# Reading a nanobody interface with Spx

The target is Spx, a transcriptional regulator from Bacillales: MLKLYIKPGCTSCRKAKKWLEANGIAFVERNIFTKSLTLSEIMEIFRLTDNGTDDVISMRSRVAKNKIADMNQLSLKELYNFIQENPSILKSPIIHDEKRLMVGYNEHQIRRFIPKSVRLLYLHEAQKII

The starting binder is a nanobody (VHH): EVQLQASGGGLVQPGGSLRLSCAASGIILSDYLVSWYRQAPGKQREVVATIDSDGDTYYQDSVEGRFTISRDMAKNTVYLQMNSLKPEDTAVYFCNASDAEDAALDYWGQGTQVTVSS

A model of the two together, with the target as the first chain:
């Protein structure tokens, strides 16, 4: 199942959501400001990153930059707890399935989430036109 | 200089009400994603209620229907009206202003204590 993590008011999040809806792709929307992220959610996201914190934490955040600069001694548990307490430091949107992660909206990369069933539907519609 | 001032906490009996205020200087709160967080003793800080720049509101499940976030643009202030208070609501409450797109724009106020006790 595709998961879409969003912040309220995020333009890129609205673009990603509209794209998924327009393509008939099922997803579970997760607003990170209505309920704190669970450790399980954070661990799954990090498992799918290529470069850990660099992929999902915004270095534009002064709070995150300062915390990471002190990180020689920061455990994974401490990092995850910090994210739980400071959801604003996460890049948005975060979209993933069981194997693939996309951070931020990219109109070319989001196409990786088109399932085979949706592609078959497009093929059937094209055949009707002929 | 950006400052957020949270106030309005106090001691109240279960079922009572309080109204928290977050007044800002140095920024216009209506341009930001403004959230109330709370931290109970020995617990992690958690988001409770949020109002975005469009005025849409979002609530944690445990407070929905009891708490109302609102704003007064003329006073550059965001409020949290807390009704039907429970002992579980006892915490230090903090306000935060952040930008959904630019994480460098992220500001925190000092907390105000809310205690719900008979």
């Amino acid at each position: 199942m595709l998961k879409l993590y969003i912040k309220p008011g995020c333009t890129s999040c609205r673009k990603a959501k509209k794209w998924l809806e327009a393509n008939g792709i099922a997803f579970v929307e997760r607003n990170i400001f209505t309920k704190s992220l669970t450790l399980s959610e954070i661990m799954e996201i990090f498992r799918l990153t290529d470069n850990g914190t660099d992929d999902v934490i915004s270095m534009r955040s002064r709070v995150a930059k300062n915390k990471i600069a002190d990180m020689n001694q920061l455990s994974l548990k401490e990092l995850y707890n910090f994210i739980q307490e400071n959801p604003s430091i996460l890049k948005s949107p975060i979209i993933h399935d069981e194997k693939r992660l996309m951070v931020g909206y990219n109109e070319h990369q989001i196409r990786r989430f088109i399932p085979k069933s949706v592609r078959l539907l497009y093929l059937h519609e094209a055949q009707k036109i002929i | 200089e950006v400052q957020l001032q949270a106030s309005g906490g106090g001691l109240v009996q279960p079922g009572g009400s309080l109204r928290l205020s977050c007044a800002a200087s140095g920024i216009i709160l209506s341009d930001y994603l403004v959230s109330w967080y709370r931290q109970a003793p020995g617990k992690q800080r958690e988001v409770v209620a949020t109002i975005d720049s469009d005025g849409d509101t979002y609530y944690q499940d445990s407070v929905e229907g009891r708490f109302t976030i609102s704003r007064d643009m003329a006073k550059n202030t965001v409020y949290l009206q807390m009704n039907s208070l429970k002992p579980e609501d006892t915490a230090v409450y903090f306000c935060n202003a952040s930008d959904a797109e630019d994480a460098a724009l992220d500001y925190w106020g000092q907390g105000t204590q809310v205690t719900v006790s008979s």

The site consists largely of target loops, with a few helical residues. The binder's CDR1 and CDR2 face target Pro8, Phe33 and Thr34. Its CDR3 meets target Gly9 to Thr11, Arg60, Ser61 and Ser88, while its framework reaches the stretch from Asn81 to Pro87. Numbering runs sequentially along each chain, without an antibody scheme.

All structures here are models, so every effect on binding is a prediction rather than a measurement. Each variant is compared with the reference, the best design up to that point.

## The acidic residues of CDR3

Should the binder with glutamate in place of Asp102 be considered a gain-of-binding variant?

Result: No, it is predicted to lose binding. Asp102 forms a salt bridge with target Arg60, whereas the variant has no reliable modeled pose. The charge is retained, so the extra methylene may put the carboxylate in a less useful position.

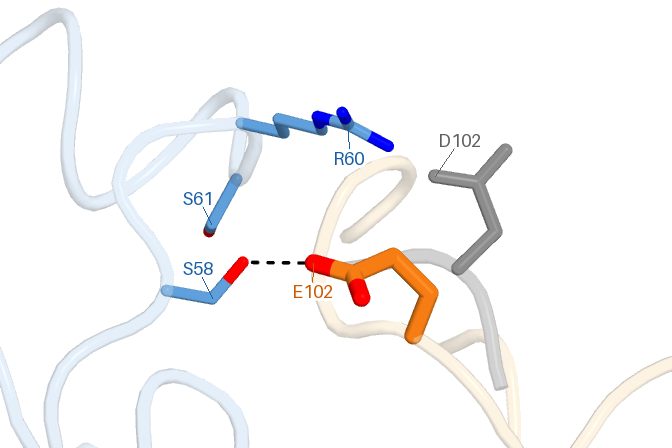
Glutamate in place of binder Asp102 near target Ser58, Arg60 and Ser61, with the old side chain gray, the new one orange and target residues blue. Here and below, any dashes link polar atoms that lie close in one sampled model; the text follows the consensus of the predictions, so the two can differ.

What does glutamate in place of Asp106 do to the nanobody's binding?

Result: It enhances predicted binding, and this variant becomes the reference. Both acids hydrogen-bond to target Ser88. Elsewhere, the backbone of binder Ala104 gains a hydrogen bond to target Arg62, while binder Gln44 stops packing against target Asn81. The longer side chain may let CDR3 settle more comfortably while still reaching the serine.

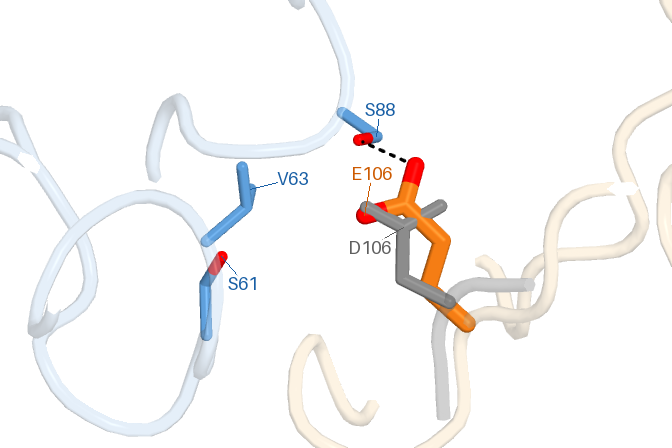
Glutamate in place of binder Asp106, with target Ser61, Val63 and Ser88.

With Glu106 present, is the variant with glutamate in place of Asp102 predicted to bind more strongly?

Result: No, it appears to bind far more weakly. Again, a design with an Asp102 salt bridge to target Arg60 gives way to one that cannot be placed with confidence. Seeing this in both backgrounds suggests that length matters here as well as charge.

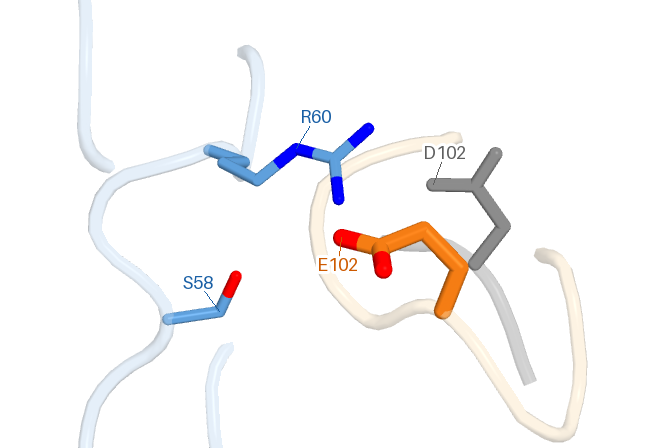
Glutamate in place of binder Asp102, with target Ser58 and Arg60.

## Packing and polar contacts in CDR1 and CDR3

Is the interaction likely to be reinforced by methionine in place of binder Leu33?

Result: No, it is likely to be greatly undermined. Leu33 rests against target Pro8 and Phe33, but the methionine variant's pose is uncertain. Methionine is also hydrophobic, yet its flexible, unbranched chain may fit these two rings less snugly.

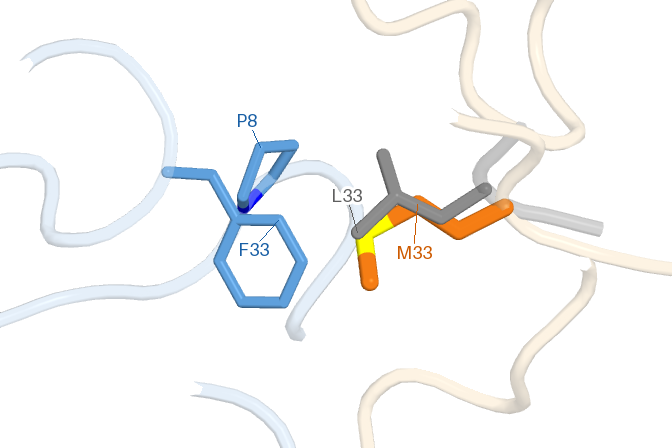
Methionine in place of binder Leu33, with target Pro8 and Phe33.

Does histidine in place of binder Ala103 make a gain-of-binding variant?

Result: No, the prediction is a large loss. Ala103 lies against target Ser61, and no dependable pose emerges with histidine. A plausible reading is that the imidazole ring is too bulky where CDR3 runs close to the target.

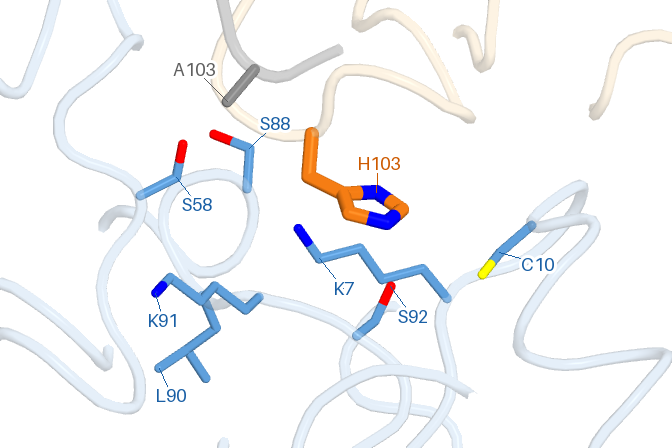
Histidine in place of binder Ala103, with target residues including Lys7, Cys10, Ser58 and Ser88.

How does isoleucine in place of Leu33 affect the nanobody's binding?

Result: It enhances modeled binding, and Ile33 joins Glu106 in the reference. Isoleucine keeps leucine's contacts with target Pro8 and Phe33. In addition, binder Thr50 now packs against target Phe33 and hydrogen-bonds to its backbone. Moving the side-chain branch nearer the backbone may let the surfaces fit more closely.

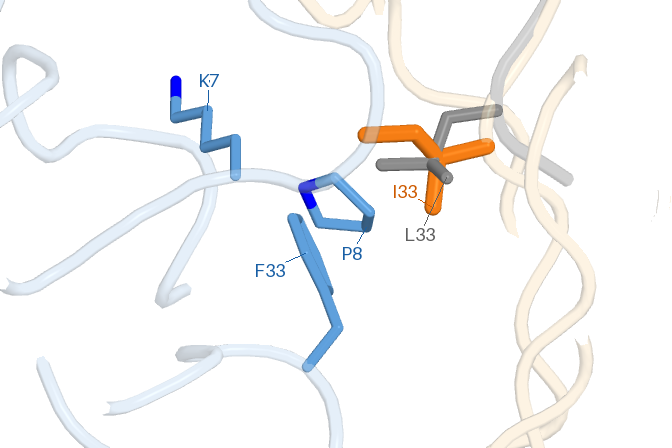
Isoleucine in place of binder Leu33, with target Lys7, Pro8 and Phe33.

Is the variant with tyrosine in place of binder Glu101 predicted to bind more strongly?

Result: No, it appears much weaker. Glu101 touches target Cys10 and hydrogen-bonds to both the backbone and side chain of Thr11, which lies in a helix. The tyrosine variant has no trustworthy pose. A compact carboxylate can accept several hydrogen bonds in an arrangement that a bulky phenol probably cannot copy.

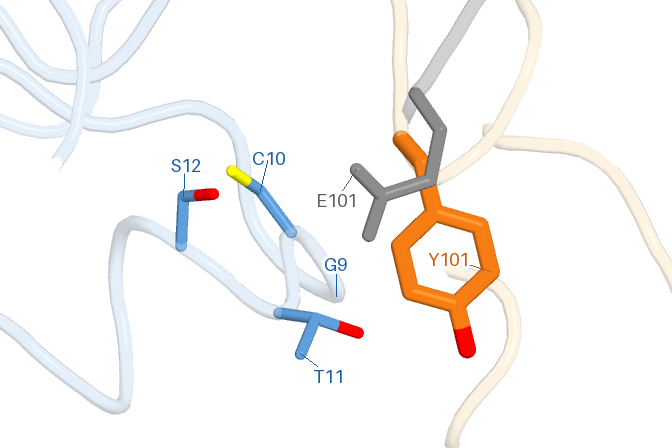
Tyrosine in place of binder Glu101, laid onto the earlier design's pose beside target Gly9, Cys10, Thr11 and Ser12.

## In and around the CDR loops

Is lysine in place of binder Tyr58 likely to reinforce the interaction?

Result: No, it is expected to undermine it severely. Tyr58 in CDR2 lies against target Pro8 and Thr34, while the lysine variant cannot be positioned reliably. Aromatic rings often pack well on proline, and a flexible, charged chain probably offers a poor substitute for that flat surface.

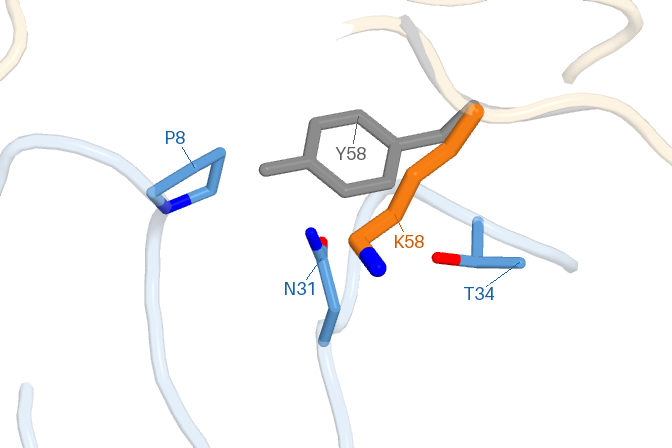
Lysine in place of binder Tyr58, laid onto the earlier design's pose beside target Pro8, Asn31 and Thr34.

Should the binder with leucine in place of Tyr32 count as a gain-of-binding variant?

Result: Yes, it gains predicted binding, and Leu32 is carried forward in the reference. Neither residue at this CDR1 position makes lasting contact with the target. Elsewhere, binder Gln60 gains a backbone-to-backbone hydrogen bond with target Thr34. The effect is presumably indirect, and the contacts do not show how it arises.

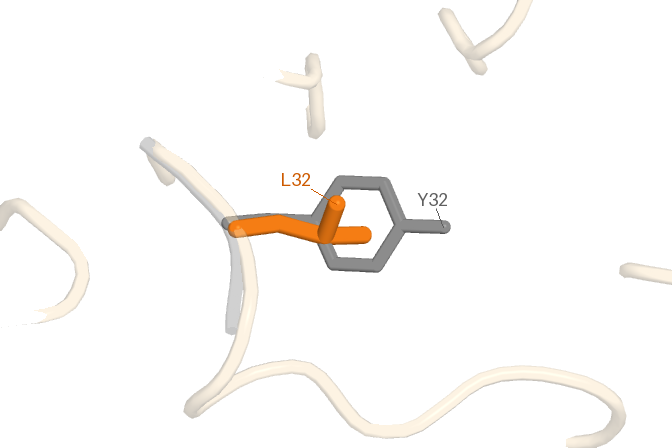
Leucine in place of binder Tyr32, with no target residue close enough to be drawn.

What does proline in place of Ala103 do to the nanobody's binding?

Result: It sharply impairs computed binding. In this reference, Ala103 touches target Arg60 and Ser61. Proline keeps both contacts and adds Ser58, so the contacts alone do not explain the loss. Proline restricts the backbone and removes its amide hydrogen, which may strain CDR3. Together with the histidine variant, this suggests a need for a small, undemanding residue.

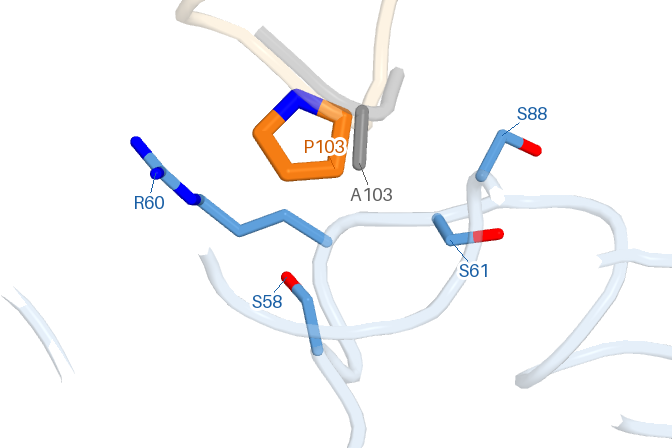
Proline in place of binder Ala103, with target Ser58, Arg60, Ser61 and Ser88.

Is the variant with asparagine in place of binder Ile33 expected to bind more strongly?

Result: No, it is expected to bind far more weakly. Asparagine still touches target Pro8 and adds a hydrogen bond to its backbone, but gives up isoleucine's packing against target Phe33. The polar bond apparently does not make up for the lost hydrophobic contact.

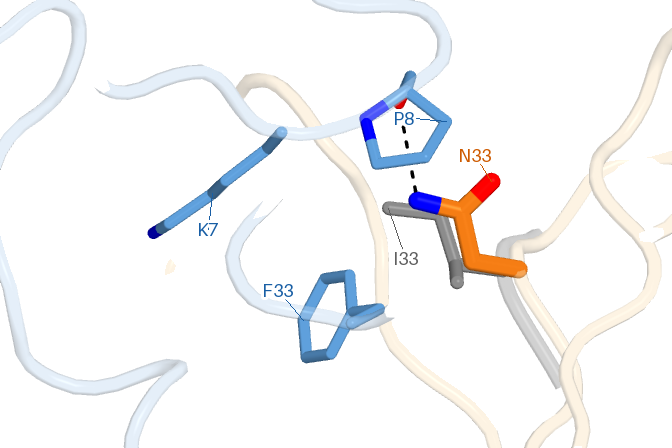
Asparagine in place of binder Ile33, with target Lys7, Pro8 and Phe33.

Is the interaction likely to be reinforced by threonine in place of binder Tyr59?

Result: No, it is likely undermined. Both residues only graze target Thr34, but the backbone hydrogen bond between neighboring binder Gln60 and that threonine disappears. Tyr59 may help hold this stretch of the binder in position.

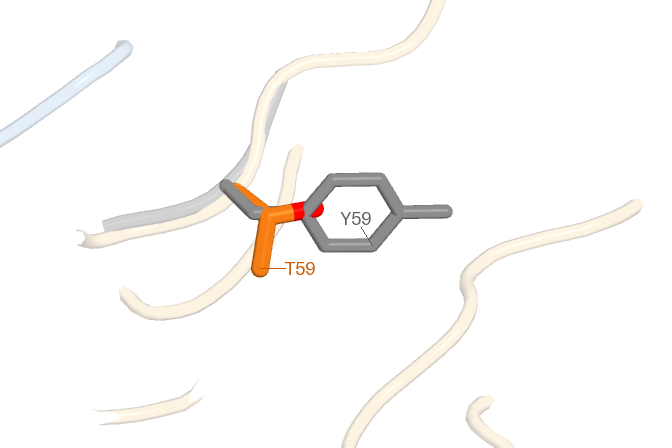
Threonine in place of binder Tyr59, with no target residue near enough to be drawn.

## The surfaces facing target Ser88 and Pro8

Does restoring aspartate in place of binder Glu106 give a gain-of-binding variant?

Result: No, it brings a large predicted loss. The hydrogen bond to target Ser88 survives, but binder Ile33 loses its packing on target Phe33, and binder Gln60 loses its backbone bond with target Thr34. The shorter acid may reach the serine only by shifting the binder, at a cost to distant contacts.

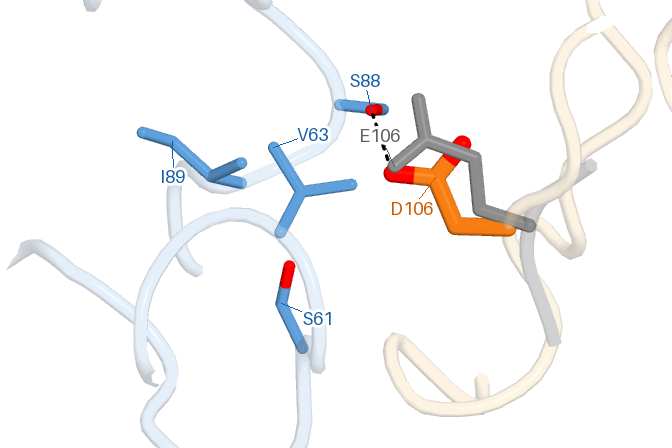
Aspartate in place of binder Glu106, with target Ser61, Val63, Ser88 and Ile89.

What effect does tryptophan in place of Ile33 have on the nanobody's binding?

Result: It greatly impairs predicted binding. Ile33 fits against target Pro8 and Phe33, whereas the tryptophan variant's placement is in doubt. The indole is probably too large. Across the variants at this position, shape appears to matter along with hydrophobicity.

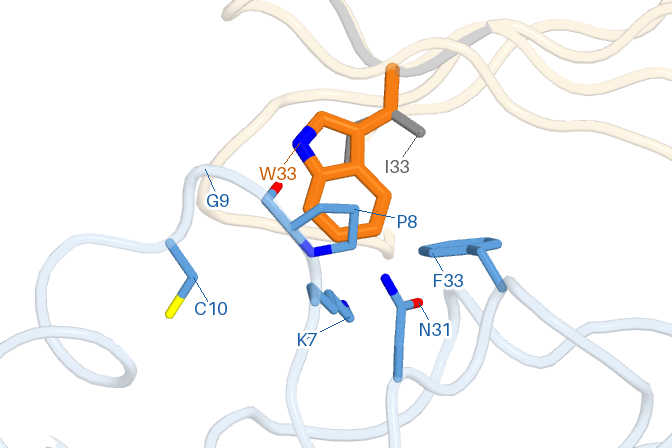
Tryptophan in place of binder Ile33, laid onto the earlier design's pose near target residues including Pro8, Asn31 and Phe33.

Is the variant with tyrosine in place of binder Glu106 predicted to bind more strongly?

Result: No, it appears far weaker. Tyrosine trades the hydrogen bond to target Ser88 for packing against Val63, Ser88 and Ile89. Binder Gln44 also loses its hydrogen bond to the backbone of target Asn81, and binder Arg45 loses its bonds to the Glu85 backbone and to Asn86. The ring may push the framework away from these partners.

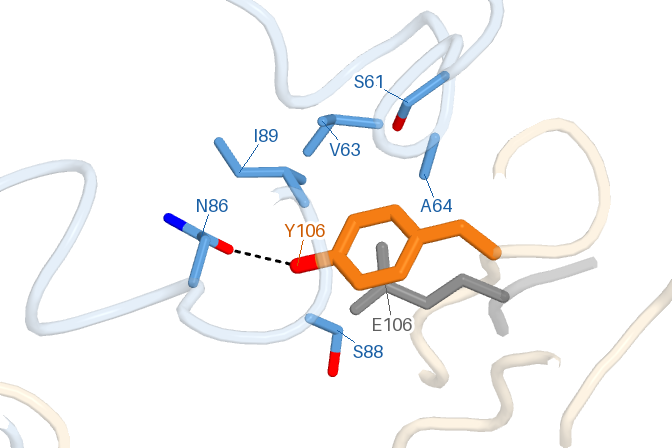
Tyrosine in place of binder Glu106, with target residues including Val63, Asn86, Ser88 and Ile89.

Is asparagine in place of binder Asp52 likely to reinforce the interaction?

Result: No, it is likely to weaken it greatly. Both residues sit against target Pro8, so the contacts leave the difference unexplained. The mutation keeps the size but removes a negative charge, which might matter for electrostatics or the shape of CDR2.

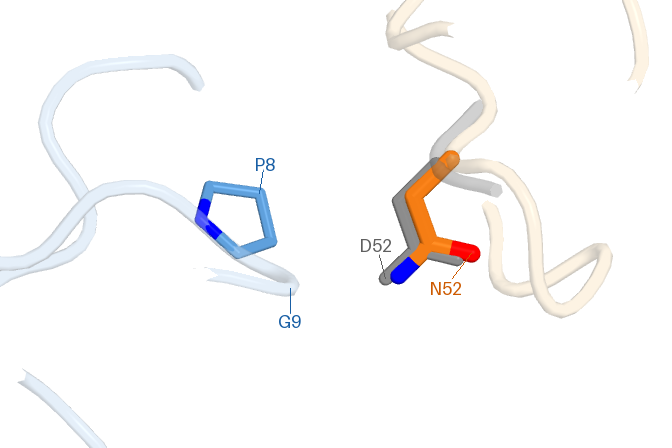
Asparagine in place of binder Asp52, with target Pro8 and Gly9.

## What Spx wants from a binder

The best design overall has leucine in place of Tyr32, isoleucine in place of Leu33 and glutamate in place of Asp106. It has a confidently modeled interface and is predicted to bind far better than the starting nanobody.

Its sequence is: EVQLQASGGGLVQPGGSLRLSCAASGIILSDLIVSWYRQAPGKQREVVATIDSDGDTYYQDSVEGRFTISRDMAKNTVYLQMNSLKPEDTAVYFCNASDAEDAALEYWGQGTQVTVSS

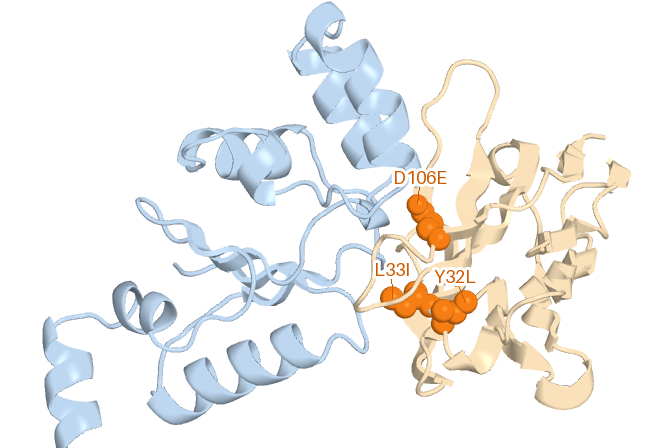
The whole final complex, with the target pale blue, the binder pale orange and the side chains that differ from the start shown as orange spheres.

Around target Pro8, Phe33 and Thr34, the predictions favor a compact, branched hydrophobic residue at binder position 33, ideally isoleucine, along with aromatic Tyr58 and acidic Asp52. They also favor Leu32 and Tyr59, which seem to act indirectly.

In CDR3, they favor acids of particular lengths: Glu101 for target Thr11, Asp102 for target Arg60 and Glu106 for target Ser88, with a small alanine at position 103. Framework Gln44 and Arg45 supply hydrogen bonds to target Asn81, Gln84, Glu85 and Asn86, although neither binder residue is itself tested by mutation.

The predictions argue against bulky rings at binder positions 33, 101, 103 and 106, proline at 103, methionine or asparagine at 33, lysine at 58 and a neutral amide at 52. They also warn against treating aspartate and glutamate as interchangeable, or accepting a new local contact at the expense of the wider interface.